Side-chain and backbone requirements of a minibinder against a caspase family protein

A phenylalanine on a β-strand formed the centre of the site examined here, with hydrophobic residues around it and charged ones toward the rim. It belonged to the target, a caspase family protein from Nonomuraea fuscirosea, whose sequence may represent a single domain. The binder was an 80-residue miniprotein. All structures and binding outcomes described here were predicted by computer, and none was measured.

Target sequence: MSGGRKALIIANDVYENPSLGRLRSPVQDARALARALGDPGIGGFEVRVVHNEPAYQMAGHIEDFFLDAVPGGLLVLHLSCHGVKSESGELFFAARNTRPNRLGSTAVPADFVQRCMRGSRSRSIVLFLDCLPT

Starting design: MKKINEDFLEDNKEVYPLKNGGRTMVIFWFNIDEKTSSSSTAKAKLEIIKYVEKNEIKFDIVIFFFKDYSIEEILKIFKK

This is the structural model for those sequences.
Amino acid sequence: MSGGRKALIIANDVYENPSLGRLRSPVQDARALARALGDPGIGGFEVRVVHNEPAYQMAGHIEDFFLDAVPGGLLVLHLSCHGVKSESGELFFAARNTRPNRLGSTAVPADFVQRCMRGSRSRSIVLFLDCLPT
Amino acid sequence: MKKINEDFLEDNKEVYPLKNGGRTMVIFWFNIDEKTSSSSTAKAKLEIIKYVEKNEIKFDIVIFFFKDYSIEEILKIFKK
């Protein structure tokens, strides 16, 4: 598993749009998980924590995370944020700049995450969806 | 919240073959009350990761939900 235990923890608790209420514990939960995963005696993961970024940066981190994976690696992605559904029922993960009437350009589609996971060279992926619906 | 250990995970997994590529998805659904401890939540997630590592030959993608989402919606997205 040399160089192959990687975790990306995304925690969004502050949103520009007031219709997306502030979440109370995503950053604290992210820190606790990062400590446990990153401890060489516990998880032994290479951990990155990202919070409260606009959608293009959030999506970029997710894409890089899966593209940079090595074969045989174990990848852990943890999403703690609002989940927002479009009128057609498509699920989006909210970012700092999410506007509920402009989801396509201001949020991360769940389908995008699935495509990144599908395209990854890793065959061991854990996804935590710790998301609050709106 | 219930104790999350290997026996619980074995009893509550939902296994789905994925389209193309021979990959297998496992979904765990948790209806979680308000948490009082971030450390307890982190420990549960570690147990889940340990379970995945023990079963990595059997499962390619494991998805865990901790909130009130429809399982059908998630399958529509991730069972591709």

In the starting design, the binder's second helix laid K45, I48 and I49 against that phenylalanine, target F128. Its third strand and the following loop paired with the backbone of target I125, L127 and L129, while its third helix reached target L91, Q114 and M117. Each variant was made from, and compared with, the best design so far, called the reference. All edits were to the binder.

The first variant, E56->L, left the modelled interaction about unchanged. Neither the glutamate nor the leucine at this loop position held a steady contact with the target, so the reference was kept.

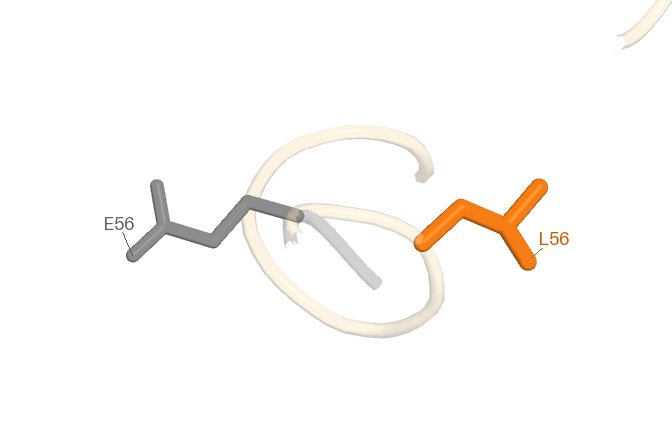
E56->L, with the old binder laid onto the new pose and no target residue near enough to draw; close-ups show old side chains in gray, new ones in orange and target residues in blue. In every panel, a dashed line is a polar contact in that particular model; the discussion ignores those that don't recur across predictions.

For F64->M with E73->F, the predicted effect was neutral. Loop residue F64 had rested against target V126 and F128 and paired with the backbone of L127 and L129, whereas methionine only grazed L129. In the third helix, F73 traded a salt bridge to target K85 for nonpolar contact with K85 and L91. Loss and gain may have cancelled, and neither edit was retained.

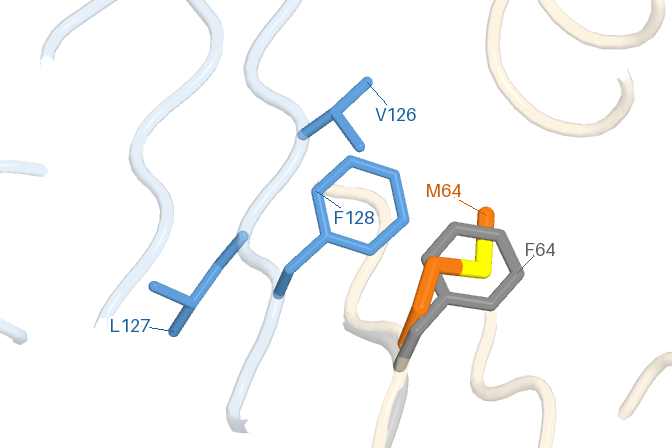
F64->M beside target V126, L127 and F128.

Together, K45->I, I74->T and F78->L were expected to hurt. Isoleucine kept the lysine's contacts with target L33 and F128 but could supply neither its hydrogen bond to H78 nor its salt bridge to D130. In the third helix, L78 still reached target Q114 but no longer M117 or L127, and position 74 remained marginal. Either the polar or the hydrophobic losses could explain the decline.

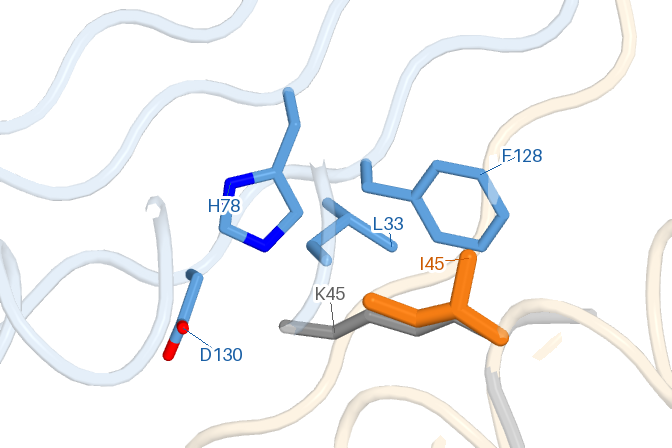
K45->I with target L33, H78, F128 and D130.

The variant carrying Y69->L and E73->D was expected to be a stronger binder. The loop tyrosine had touched target L91, C131 and P133; leucine kept C131 and reached L129, on the paired strand. Aspartate preserved the salt bridge to target K85 and also lay against that lysine. A closer fit of the smaller side chains was plausible, though their contributions were not separated. Both edits entered the reference.

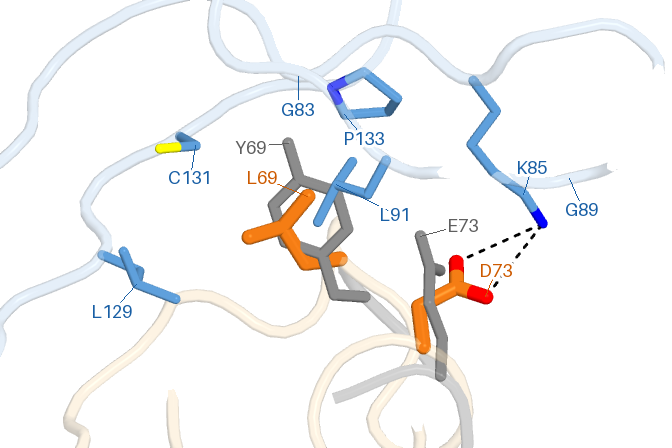
Y69->L and E73->D among target residues including K85, L91, L129, C131 and P133.

With I61->K and L69->K, the modelled interaction got weaker. Strand position 61 still touched target M117, while K69 kept C131 but lost L129. Both edits put a charge beside nonpolar side chains without forming a salt bridge, probably a poor return for shedding water. The reference stood.

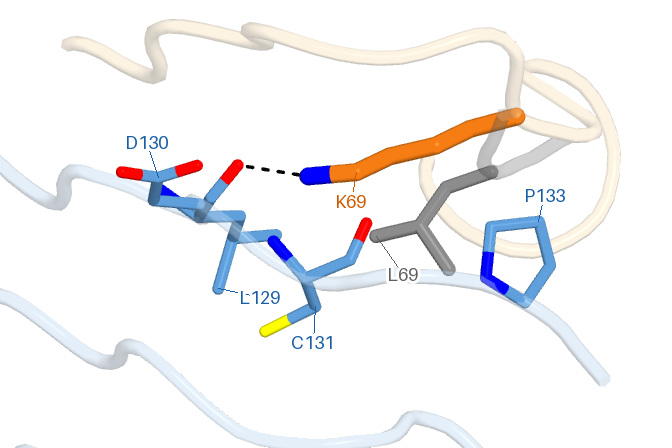
L69->K near target L129, D130, C131 and P133.

The single edit F64->R had a strongly negative predicted effect. Phenylalanine had lain against target F128 and hydrogen bonded to the backbone of L127 and L129. With arginine, no reliable binding arrangement emerged, so new contacts could not be read. A charged group was presumably hard to accommodate in this hydrophobic stretch of the pairing.

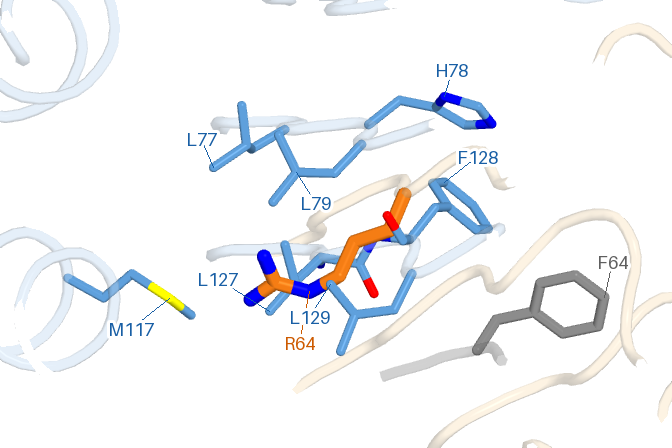
F64->R, with the variant laid onto the earlier design's pose, near target residues including L127, F128 and L129.

Combining E34->I, F59->H and F64->R was expected to hurt greatly. The binder shifted, and R64 held none of the phenylalanine's contacts. Loop position 34 lost a faint touch on target R24. On the strand, H59 formed backbone bonds with target R123 and I125, but binder D60 and V62 lost theirs to I125. Since F64->R had been damaging alone, it was the likeliest cause.

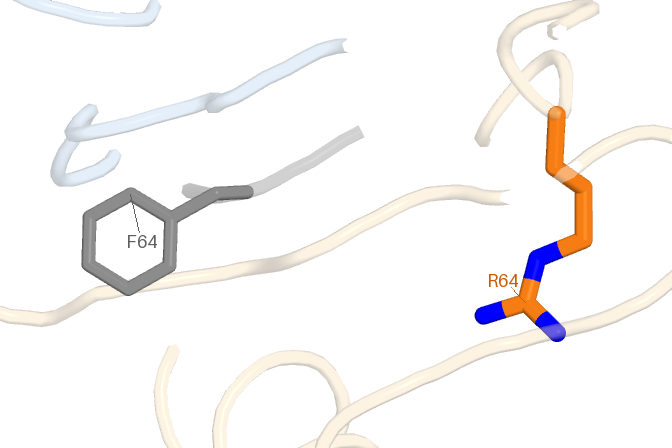
F64->R, with the old binder laid onto the new pose and no target residue close enough to show.

The edit D60->A, in the third strand, was expected to help. Aspartate had paired only with the backbone of target I125; alanine paired with I125 and L127 and touched V126. The binder moved into a new strand register, with V62 now opposite target L127 and L129. Binder E56 gained a salt bridge to target R123, and binder I57 and K58 bonded to target S124 and S122. Replacing a carboxylate with a methyl group probably let this position settle beside the valine. This variant became the reference.

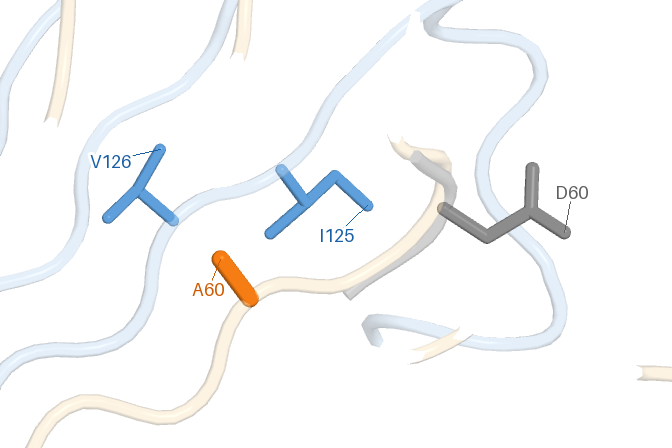
D60->A beside target I125 and V126, with the old binder laid onto the new pose.

The predicted effect of K3->L, V52->A and D73->E was negligible. Position 3 stayed clear of the target. In the second helix, alanine only brushed target S124 and V126, where valine had sat against V126. Glutamate maintained the salt bridge to target K85, suggesting that either acid could serve. None was carried forward.

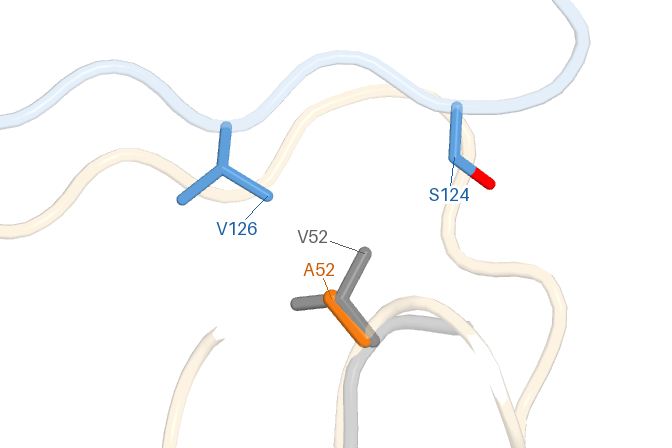
V52->A near target S124 and V126.

With L46->F alone, the design was expected to be a much weaker binder. This leucine of the second helix had nestled against target I42, and the phenylalanine variant could not be placed on the target with any certainty. The rigid ring was probably too bulky for the space between the helix and the target.

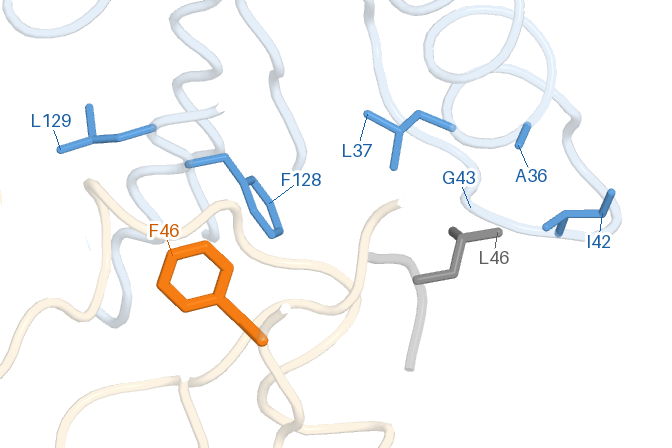
L46->F, with the variant laid onto the earlier design's pose, near target residues including A36, L37 and I42.

After R23->K, in the second strand, the modelled interaction was essentially the same. Arginine had hydrogen bonded to the backbone of target R123, and lysine made no lasting contact. That bond was perhaps dispensable, or offset by a new one from binder K58 to the backbone of target S120. The reference kept its arginine.

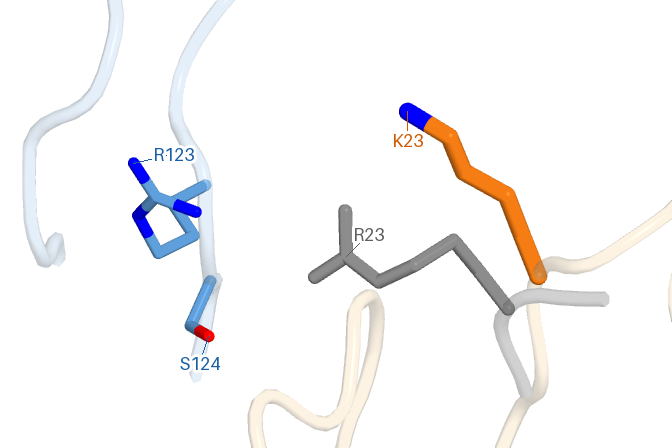
R23->K near target R123 and S124.

For L46->I, F65->L and F78->Q, the predicted effect was strongly negative. In the reference, L46 met target I42, loop residue F65 covered target L132 and P133 while pairing with C131, and F78 lay on target Q114, M117 and L127. The variant yielded no dependable complex. Separate hydrophobic patches had been altered at once, so no single edit could be blamed.

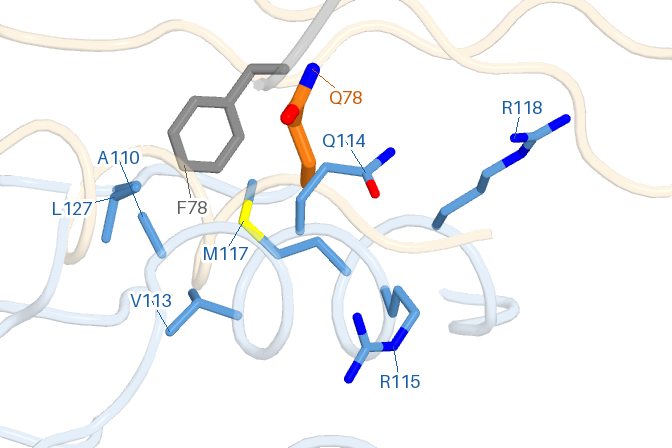
F78->Q, with the variant laid onto the earlier design's pose, near target residues including Q114, M117 and L127.

The edit I74->L was expected neither to help nor to hurt. Both isomers only skimmed target L129 from the third helix, and the loss of binder L69's contact with target L91 had no evident cost. Isoleucine was retained.

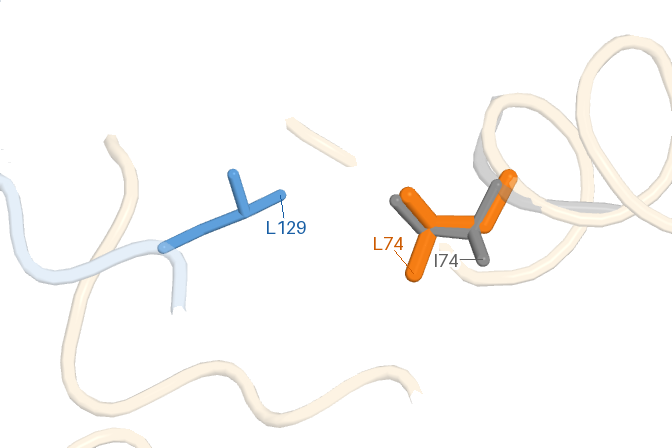
I74->L beside target L129.

With A60->Q and V62->A, the modelled interaction got much weaker. The binder took a different pose, in which both positions lost their pairing with the target strand and their contacts with V126 and F128. Instead, Q60 bonded to the backbone of target M117, S120 and S122 and leaned on R123, while A62 touched M117. These contacts apparently could not replace an aligned strand.

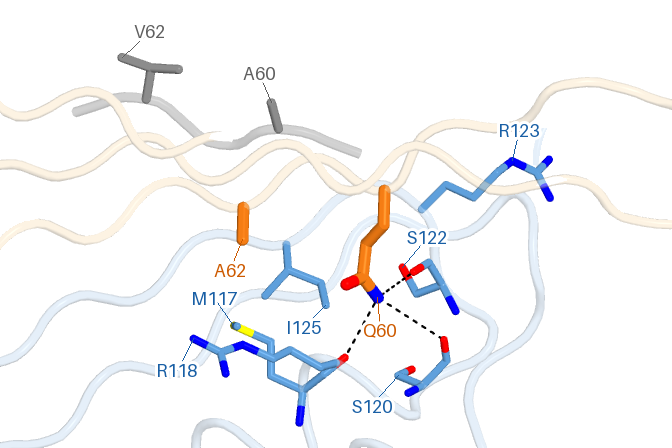
A60->Q and V62->A near target residues including M117, S120, S122 and R123, with the old binder laid onto the new pose.

The variant with I48->W, I57->S and I74->G was expected to be a far weaker binder. Tryptophan still met target F128, but loop position 57 lost its backbone bond to target S124, and G74 made no contact. Binder K58 and F65 also lost bonds to the backbone of target S122 and C131. The pairing seemed to fray at both ends, and glycine may have loosened the third helix, but the edits were not tested singly.

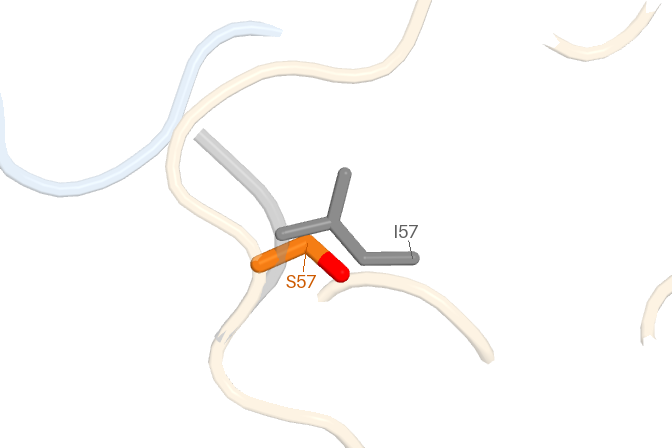
I57->S, with no target residue near enough to be drawn.

Introducing V52->L and K67->E had no appreciable predicted effect. Leucine met target V126 as valine had, and loop residue E67 just reached target P133, where lysine had held no contact. The salt bridge from binder E56 to target R123 disappeared without a net penalty. The reference was unchanged, and position 52 appeared tolerant of aliphatic side chains of different sizes.

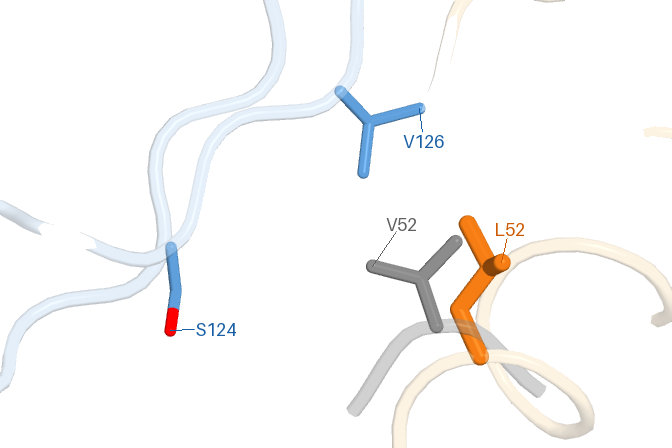
V52->L near target S124 and V126.

For T41->V, A42->L and F59->R, the predicted effect was positive. In the second helix, V41 came just within reach of target D130, and L42 covered target A32 as well as L33, which alanine had already touched. On the strand, R59 kept target M117 but gave up I125. Binder K45, F65 and F66 added contacts with target D130, C131 and L91, respectively. Fuller hydrophobic coverage may have contributed, although no edit was isolated. The whole set passed into the reference.

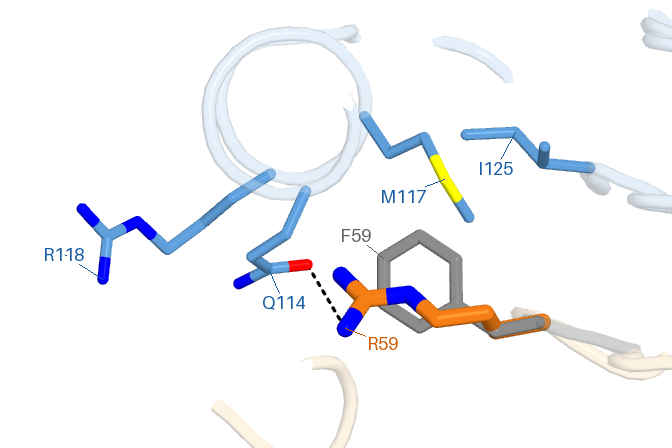
F59->R with target Q114, M117, R118 and I125.

The combination V52->A, F64->R and D68->F was expected to hurt. Alanine again loosened the contact with target V126. R64 lost target F128 but kept its backbone bond to L129 and formed a salt bridge with D130. Loop residue F68 exchanged a backbone bond to target K85 for contact with G83, K85, L91 and P133, while the binder lost hydrogen bonds to target R24 and D29. The penalty was milder than in earlier F64->R variants, perhaps because the new register offered arginine an acidic partner.

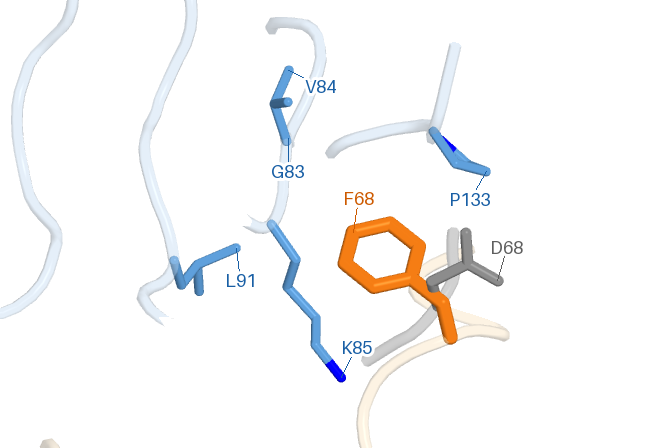
D68->F among target G83, V84, K85, L91 and P133.

With V62->M and F78->V, the modelled interaction got much weaker. Methionine preserved the backbone pairing and the contact with target F128, and added V126. Valine, however, scarcely reached target Q114 and lost M117 and L127. Uncovering that patch was the more obvious explanation, though strain from the longer side chain at position 62 could not be excluded.

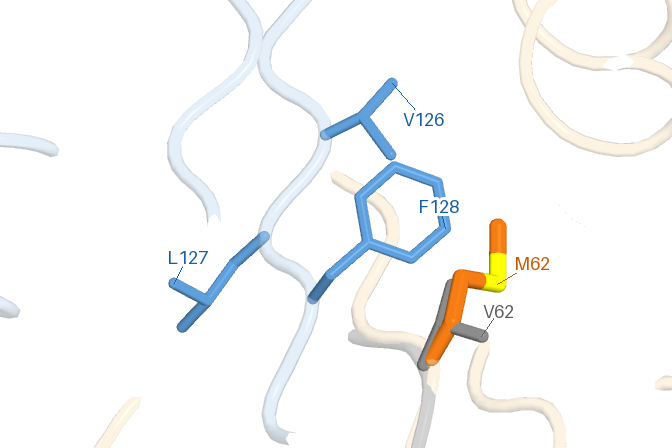
V62->M beside target V126, L127 and F128.

The best design overall carried T41->V, A42->L, F59->R, D60->A, Y69->L and E73->D. It was expected to be a much stronger binder than the starting design, and its interface was modelled with confidence.

Final design: MKKINEDFLEDNKEVYPLKNGGRTMVIFWFNIDEKTSSSSVLKAKLEIIKYVEKNEIKRAIVIFFFKDLSIEDILKIFKK

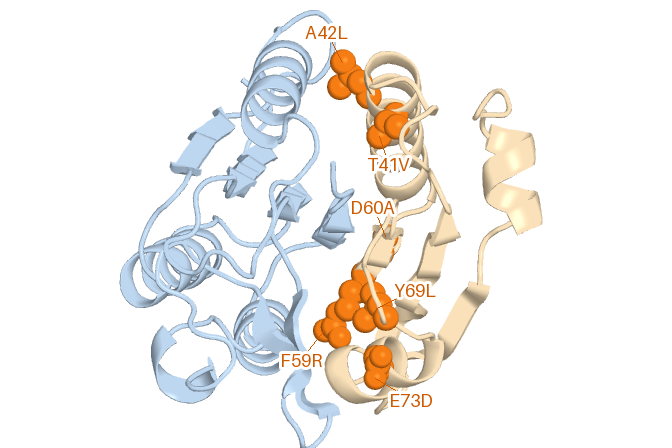
The whole final complex, with the target in pale blue, the binder in pale orange and side chains that differ from the start as orange spheres.

For this target, the predictions favored a binder strand paired along target I125 to C131, with small, nonpolar alanine at binder position 60 and with V62 and F64 against target F128. Binder I48 and I49 covered the same ring from the second helix, where leucines at 42 and 46 met target A32, L33 and A36. Binder F65 and F66 covered the region around target C131, and F78 spanned target Q114, M117 and L127. Every variant replacing F78 was predicted to bind more weakly, though always with other edits present.

The favored design placed charges where they had partners: binder K45 with target H78 and D130, an acid at binder position 73 with target K85, and binder E53 and K80 with target R5 and D111. Binder positions 23, 52 and 74 tolerated conservative changes. The predictions most directly disfavored phenylalanine at binder position 46, arginine at 64 and the original aspartate at 60. Less certainly, they argued against lysines at 61 and 69, against removing the charge at 45, and against changes that loosened the strand pairing.